Researcher: The target is the antibiotic biosynthesis monooxygenase from the Pseudomonas syringae group: MNTQVKPIVLIAVLKARPGKEAALKEALLTLVEPSRSEPGNIEYVLFEKSDEAGTFYMRECFEHQAALDAHVATAHYQQFSAAAGELLATPPQLIFLDQVSH

The starting nanobody, numbered sequentially along its chain, is: EVQLVESGGGVVQPGGSLRLSCAASGFDFTLLASYWYRQAAGIERELIASIELSGYTEYADSVKGRFTISRDNSENTMYLQMNSLRAEDTGLYYCVKRILDLSGFGLLRDVWGQGTLVTVSS

Co-folded model of the target and the binder:
Amino acid sequence: MNTQVKPIVLIAVLKARPGKEAALKEALLTLVEPSRSEPGNIEYVLFEKSDEAGTFYMRECFEHQAALDAHVATAHYQQFSAAAGELLATPPQLIFLDQVSH
Amino acid sequence: EVQLVESGGGVVQPGGSLRLSCAASGFDFTLLASYWYRQAAGIERELIASIELSGYTEYADSVKGRFTISRDNSENTMYLQMNSLRAEDTGLYYCVKRILDLSGFGLLRDVWGQGTLVTVSS
């Protein structure tokens, strides 16, 4: 039986539609504080790509799979998700990572 | 659109073995976790095995040491190896996959197979 629980680490890449860069930034910033307040959240940090305004990276870490599931079910996530079609140029890219340094 | 196909069910003697498989097909999704549920007649379905994106596995007490969930990373196929089968293992076995549906900005969905029947004759 495997009883070891491993944190879920990912980077989400979000690219604004032309003309929606500021709106996307504001929508993503609205997610940060509520997401950090979720019981199973370890990290939630928003970056904008230095040489490409309107392209954002969200660095996320959750205690376990159930915490990621709970995050997706929150009202703040669902509100962003409902607006995402108007803001994003393409579907988000999700890059799941295994930590190799400590 | 994501679809699941289970196979490997059948009739087996007590003490025997079966291997179930579940293959996912589709695009625009990220697989988060896979599950096997079973349902005996007249009983609510029971979660019996899970494997997460990380490779972390869990089992119901009723199957620990007898059943093993695994996956083939390159083919997106999940397996349930069932050993030392008992009459109480008889039931309909469902493959379930939890996905993020990327066509709608990572919406969480559970996709269910149609089930495969396992009968352990006493």

Modeller: All structures and rankings here come from prediction, not from measurement.

Researcher: How does the nanobody fare with Glu52Gly + Gly106Ala + Leu107Asp + Leu108Phe?

Modeller: It ranks worse, so the start remains the parent sequence. CDR2 loses an acid while CDR3 gains one and an aromatic ring, but neither design is placed reliably enough for contacts to explain the result.

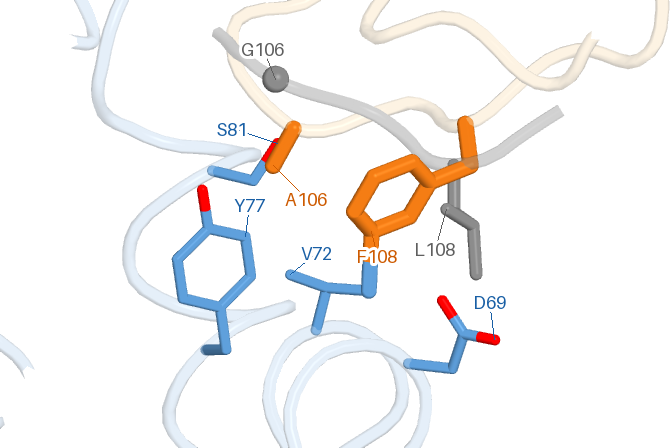
Gly106Ala and Leu108Phe are shown with target Asp69, Val72, Tyr77 and Ser81, with old side chains gray, new ones orange and target residues blue. Throughout, dashed lines are the polar contacts of just the one model drawn; the text counts only contacts that most of the models share.

Researcher: What about Glu52Tyr + Gly106Met?

Modeller: This also ranks worse. Both loops gain bulk, and the nanobody's position stays uncertain.

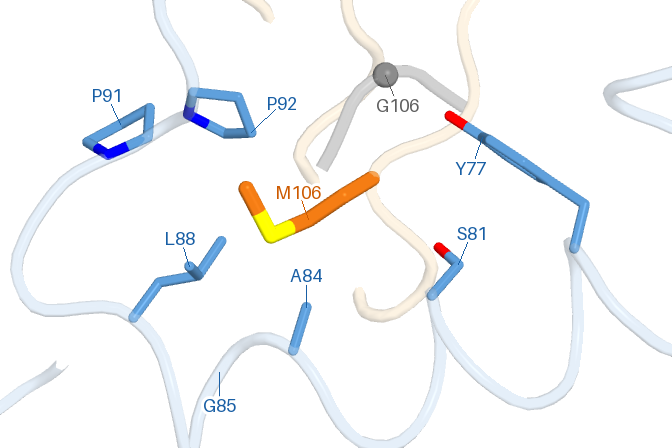
Gly106Met is shown with target Tyr77, Ser81 and Pro91.

Researcher: And Leu32Asp + Leu53Ile + Gly106Leu + Leu108Asp?

Modeller: The set is predicted to diminish binding. Acids replace leucines in CDR1 and CDR3, again without a dependable interface to interpret.

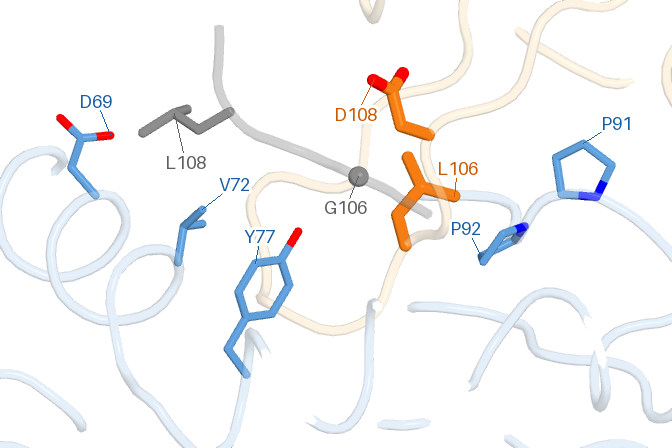
Gly106Leu and Leu108Asp appear with target Asp69, Val72 and Tyr77.

Researcher: What does Leu32His + Thr57Ser + Phe105Leu + Gly106Trp do?

Modeller: It ranks worse, and placement is still unresolved. Every variant so far replaces binder Gly106, so its flexibility may matter, though none isolates it.

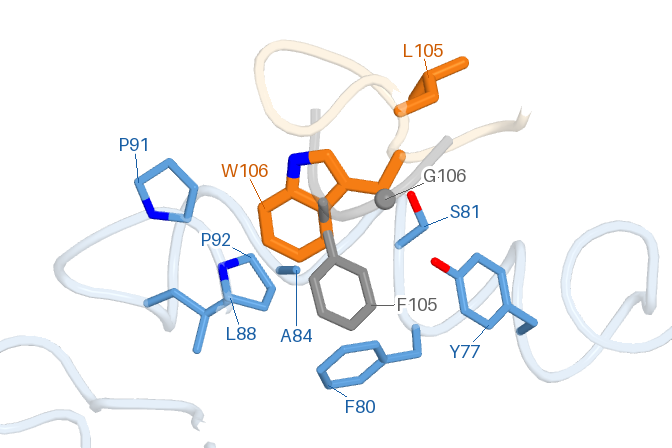
Gly106Trp and Phe105Leu appear with target Tyr77, Phe80 and Leu88.

Researcher: How about Thr30Val + Leu31Thr, in CDR1?

Modeller: This ranks better and becomes the parent sequence. A defined interface emerges, with binder Val30 against Leu94 and Phe96 on a target strand, while Thr31 makes no lasting contact. Trading threonine's hydroxyl for a methyl plausibly suits that hydrophobic patch, but either change could be responsible.

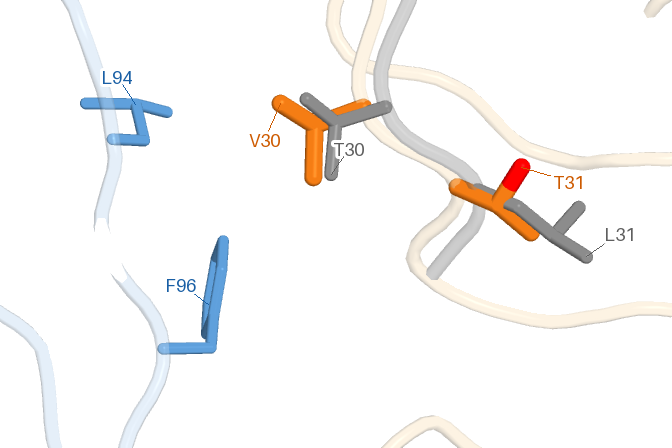
Thr30Val and Leu31Thr are shown with target Leu94 and Phe96.

Researcher: On that background, what of Leu53Arg + Ser54Thr + Tyr56Arg + Leu107Arg?

Modeller: It ranks about the same, so the parent sequence stays. In CDR2, Arg53 keeps leucine's contact with target Phe96 but loses target Ile8 and a backbone hydrogen bond to target Gln65. Arg56 gives up tyrosine's contacts with target Asn2 and Val5, and binder Thr54 and Arg107 only graze the surface. The contacts don't explain why these losses cost so little.

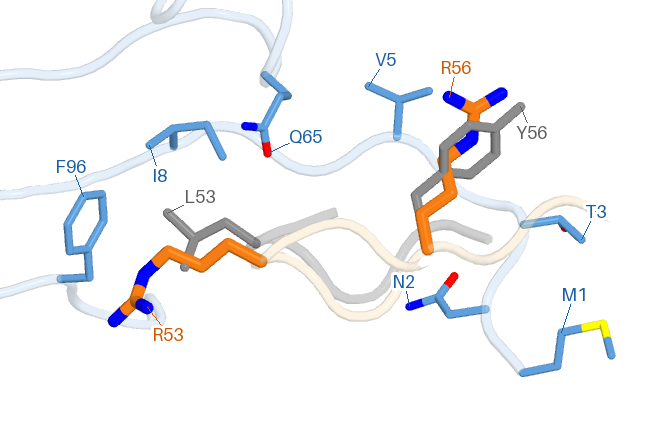
Leu53Arg and Tyr56Arg appear with target Asn2, Val5, Ile8, Gln65 and Phe96.

Researcher: And Leu32Gln + Glu52Leu?

Modeller: That ranks far worse. In the parent sequence, Leu32 lies against target Leu68 and makes a backbone hydrogen bond to target Gln65, which binder Glu52 also touches. The variant has no reliable placement, perhaps because it swaps the polar and nonpolar character of these positions.

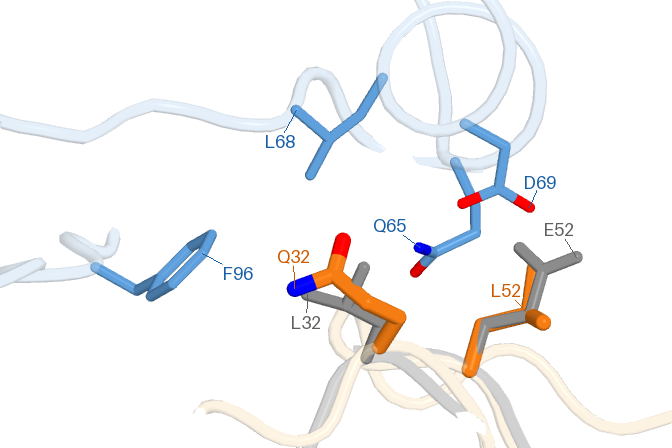
Leu32Gln and Glu52Leu are overlaid on the parent's pose with target Gln65 and Leu68.

Researcher: What about Leu32Ile + Ser54Tyr?

Modeller: The pair is predicted to diminish binding sharply. Binder Leu32 and Ser54 normally meet target Leu68 and Lys6 respectively, but the docking now becomes uncertain. Isoleucine's branching or tyrosine's bulk may fit poorly.

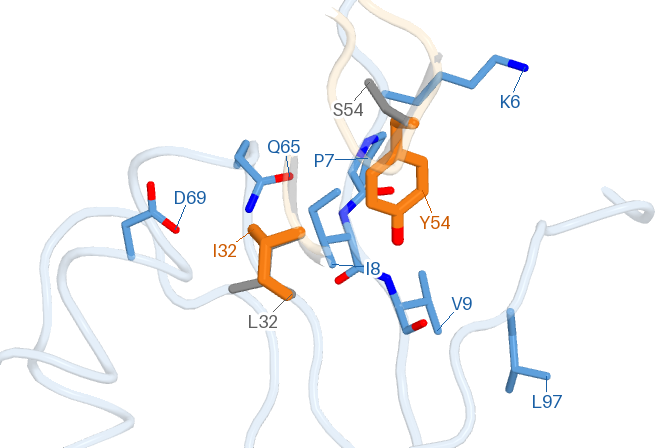
Ser54Tyr and Leu32Ile are overlaid on the parent's pose with target Lys6, Ile8 and Gln65.

Researcher: How does Ala33Ser + Gly104Leu + Phe105Ala + Asp110Glu fare?

Modeller: It ranks better, and all four changes carry forward. In CDR3, Ala105 gives up the ring's contacts with target Ala84 and Gly85 and settles against target Ser81, keeping its backbone hydrogen bond there. Binder Ser33 and Leu104 only brush the target, and Glu110 has no steady partner. Elsewhere, binder Asp28 gains packing with target Pro91 and binder Leu107 with target Ser81, while binder Ser54 leaves target Lys6. A smaller residue at 105 may let the loop reseat on the helix, but its effect isn't isolated.

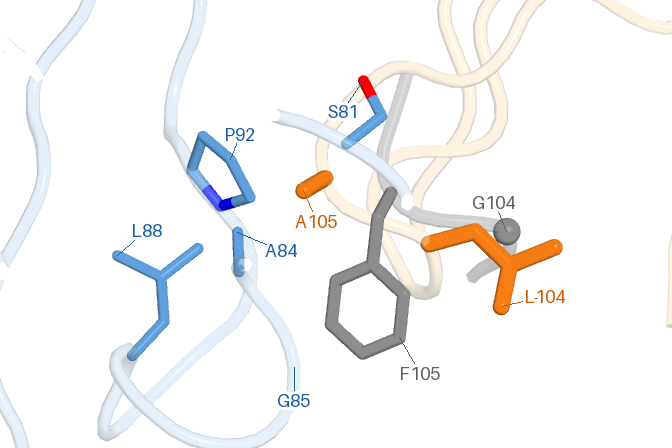
Phe105Ala and Gly104Leu appear with target Ser81, Ala84 and Gly85.

Researcher: And Tyr56Asn + Thr57Ile?

Modeller: These are predicted to boost binding and join the parent sequence. Neither CDR2 position holds a steady contact just before or after the change. Nearby Ser54 gains a backbone hydrogen bond to target Gln65, suggesting an indirect effect through loop shape.

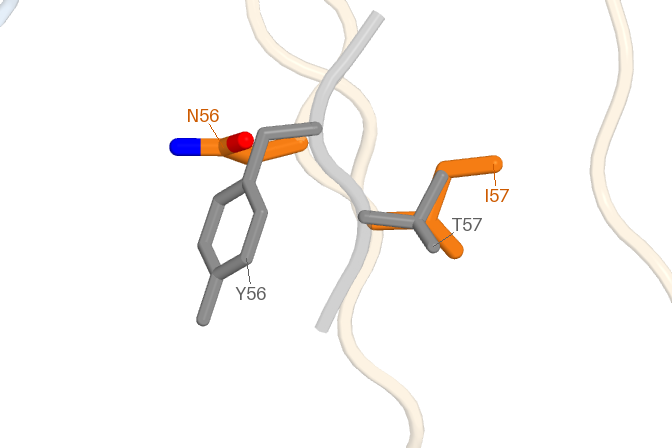
Tyr56Asn and Thr57Ile are shown, with no target residue close enough to draw.

Researcher: What does Leu32Val + Glu52Asp do?

Modeller: It ranks far worse. Binder Val32 keeps the backbone hydrogen bond to target Gln65, and Asp52 still rests against that glutamine, so the contacts don't explain the drop. Each side chain is a carbon shorter and might fit less snugly.

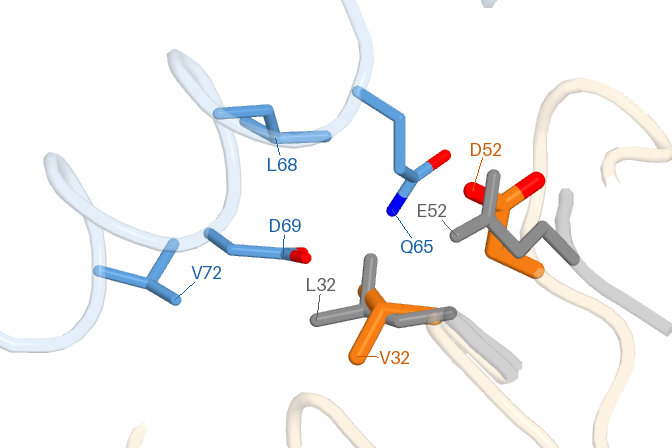
Leu32Val and Glu52Asp appear with target Gln65, Leu68 and Asp69.

Researcher: How about Ser33Asn + Glu52Arg?

Modeller: This too ranks far worse. Binder Ser33 skims target Gln65 and binder Glu52 presses against it, whereas the variant cannot be placed confidently. Larger side chains and a reversed charge may disturb that region.

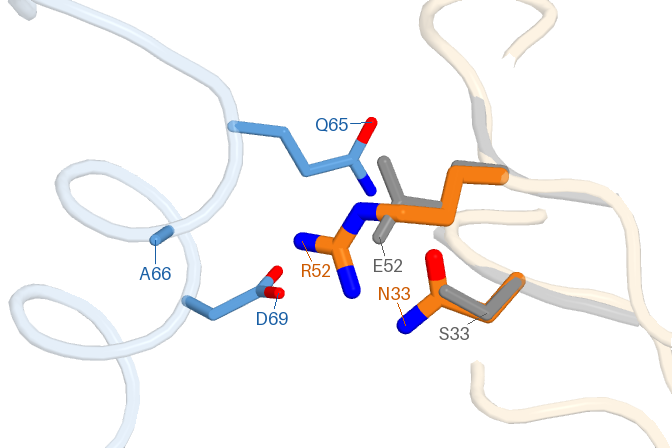
Glu52Arg and Ser33Asn are overlaid on the parent's pose with target Gln65, Ala66 and Asp69.

Researcher: And Leu102Trp + Ser103Asp, in CDR3?

Modeller: They are predicted to diminish binding greatly. Binder Trp102 meets target Pro91 and Pro92 instead of Leu94, and Asp103 loses serine's faint touch on Pro91. Backbone hydrogen bonds from binder Ser54 to target Gln65 and binder Gly106 to target Tyr77 disappear, as does Ala105's packing with target Ser81. The large ring or new charge may displace the loop.

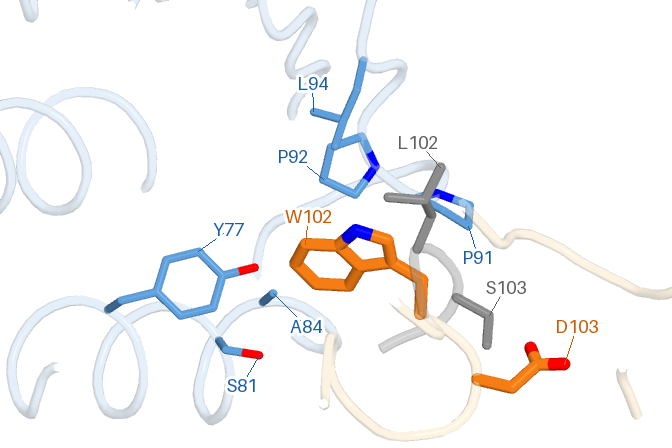
Leu102Trp and Ser103Asp appear with target Pro91, Pro92 and Leu94.

Researcher: What of Val30Leu + Ser54Arg?

Modeller: It ranks worse. Binder Arg54 leaves target Gln65 to form hydrogen bonds with the backbone of target Lys6 and Pro7, packing with target Ile8 and a salt bridge with target Asp98. Binder Ser33 gains a hydrogen bond to Gln65, while binder Leu30 keeps target Phe96 but loses Leu94. The new contacts apparently don't repay the losses, perhaps because polar groups must shed water to pair.

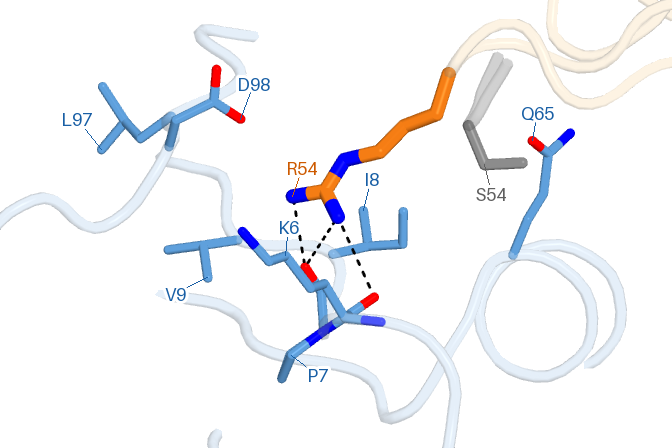
Ser54Arg is shown with target Lys6, Pro7, Ile8, Gln65 and Asp98.

Researcher: How does Leu32Ile + Leu53Ile compare?

Modeller: It ranks far worse. Binder Ile32 keeps its backbone hydrogen bond to target Gln65, but positions 53 and 54 lose theirs. Ile53 retains target Phe96 and adds target Ile8, and binder Leu100 reaches target Leu94. Branching next to the backbone may distort the hold on Gln65 more than the extra packing can offset.

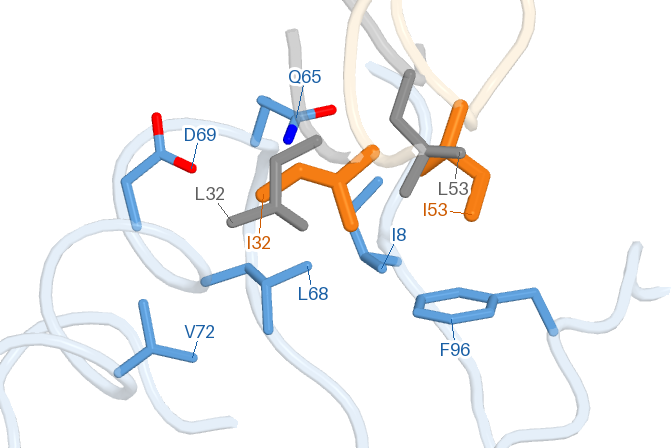
Leu32Ile and Leu53Ile appear with target Ile8, Gln65 and Phe96.

Researcher: And Leu100Trp + Leu102Tyr?

Modeller: This pair is predicted to diminish binding severely. The CDR3 leucines sit against target Val72 and Leu94 respectively, and with aromatics there, no clear binding mode remains. The rings may be too large for these sites.

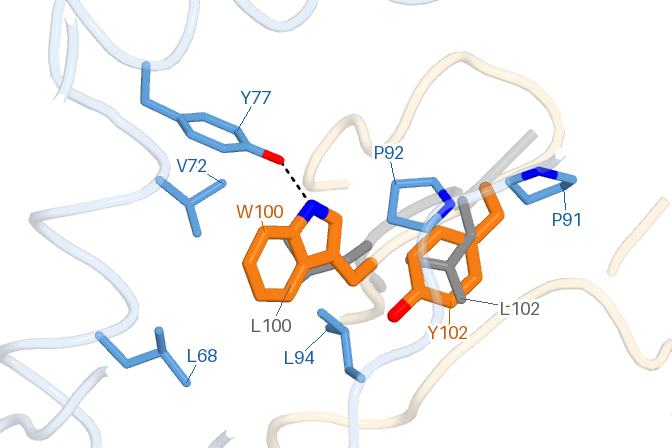
Leu100Trp and Leu102Tyr are overlaid on the parent's pose with target Val72, Tyr77 and Leu94.

Researcher: What about Leu53Arg + Ser54Thr + Ala105Phe + Leu107Pro?

Modeller: The variant ranks worse. Binder Arg53 and Thr54 keep their backbone hydrogen bonds to target Gln65. Phe105 spreads over target Ala84, Gly85, Leu88, Pro91 and Pro92 and stays hydrogen bonded to target Ser81, but no longer nestles against it, and binder Pro107 only grazes that serine. Close seating there may matter more than broad contact, though four changes blur the cause.

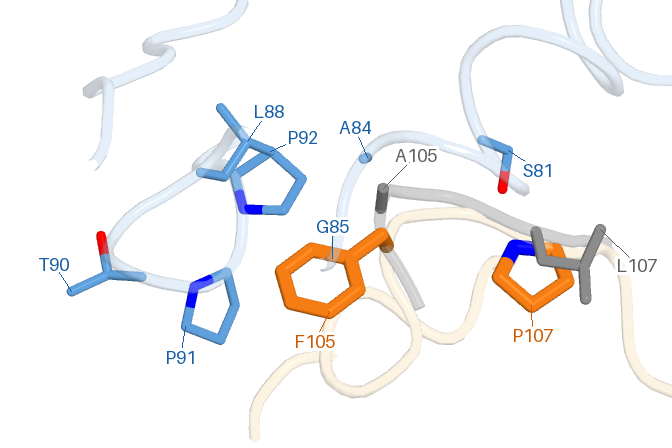
Ala105Phe and Leu107Pro appear with target Ser81, Ala84, Leu88 and Pro91.

Researcher: Which design is best overall?

Modeller: The one carrying Thr30Val + Leu31Thr + Ala33Ser + Tyr56Asn + Thr57Ile + Gly104Leu + Phe105Ala + Asp110Glu. It ranks far better than the start, with a moderately confident predicted interface. Its sequence is: EVQLVESGGGVVQPGGSLRLSCAASGFDFVTLSSYWYRQAAGIERELIASIELSGNIEYADSVKGRFTISRDNSENTMYLQMNSLRAEDTGLYYCVKRILDLSLAGLLREVWGQGTLVTVSS

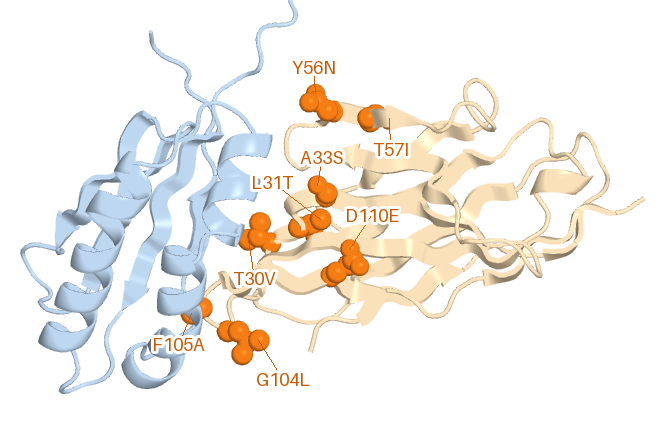
The whole complex shows the target in pale blue, the binder in pale orange and side chains that differ from the start as orange spheres.

Researcher: What does this target want from a binder?

Modeller: The predictions favor moderately sized aliphatic side chains on its hydrophobic patches: binder Val30 on target Leu94 and Phe96, binder Leu53 on Phe96, binder Leu102 on Leu94, and binder Leu100 and Leu108 on target Val72. They also favor backbone hydrogen bonds from binder Leu32, Leu53 and Ser54 to target Gln65, with binder Glu52 alongside. In CDR3, small Ala105 and Gly106 bond to target Ser81 and Tyr77 respectively, and binder Leu107 covers Ser81. In CDR1, Asp28 rests on target Pro91.

They disfavor aromatics at binder positions 100 and 102, and extra contacts gained at the expense of the Gln65 backbone bonds. Every variant replacing binder Leu32, Glu52 or Gly106 ranks worse, so keeping them is the cautious choice. Because the changes always come in groups, each single-position preference remains an inference.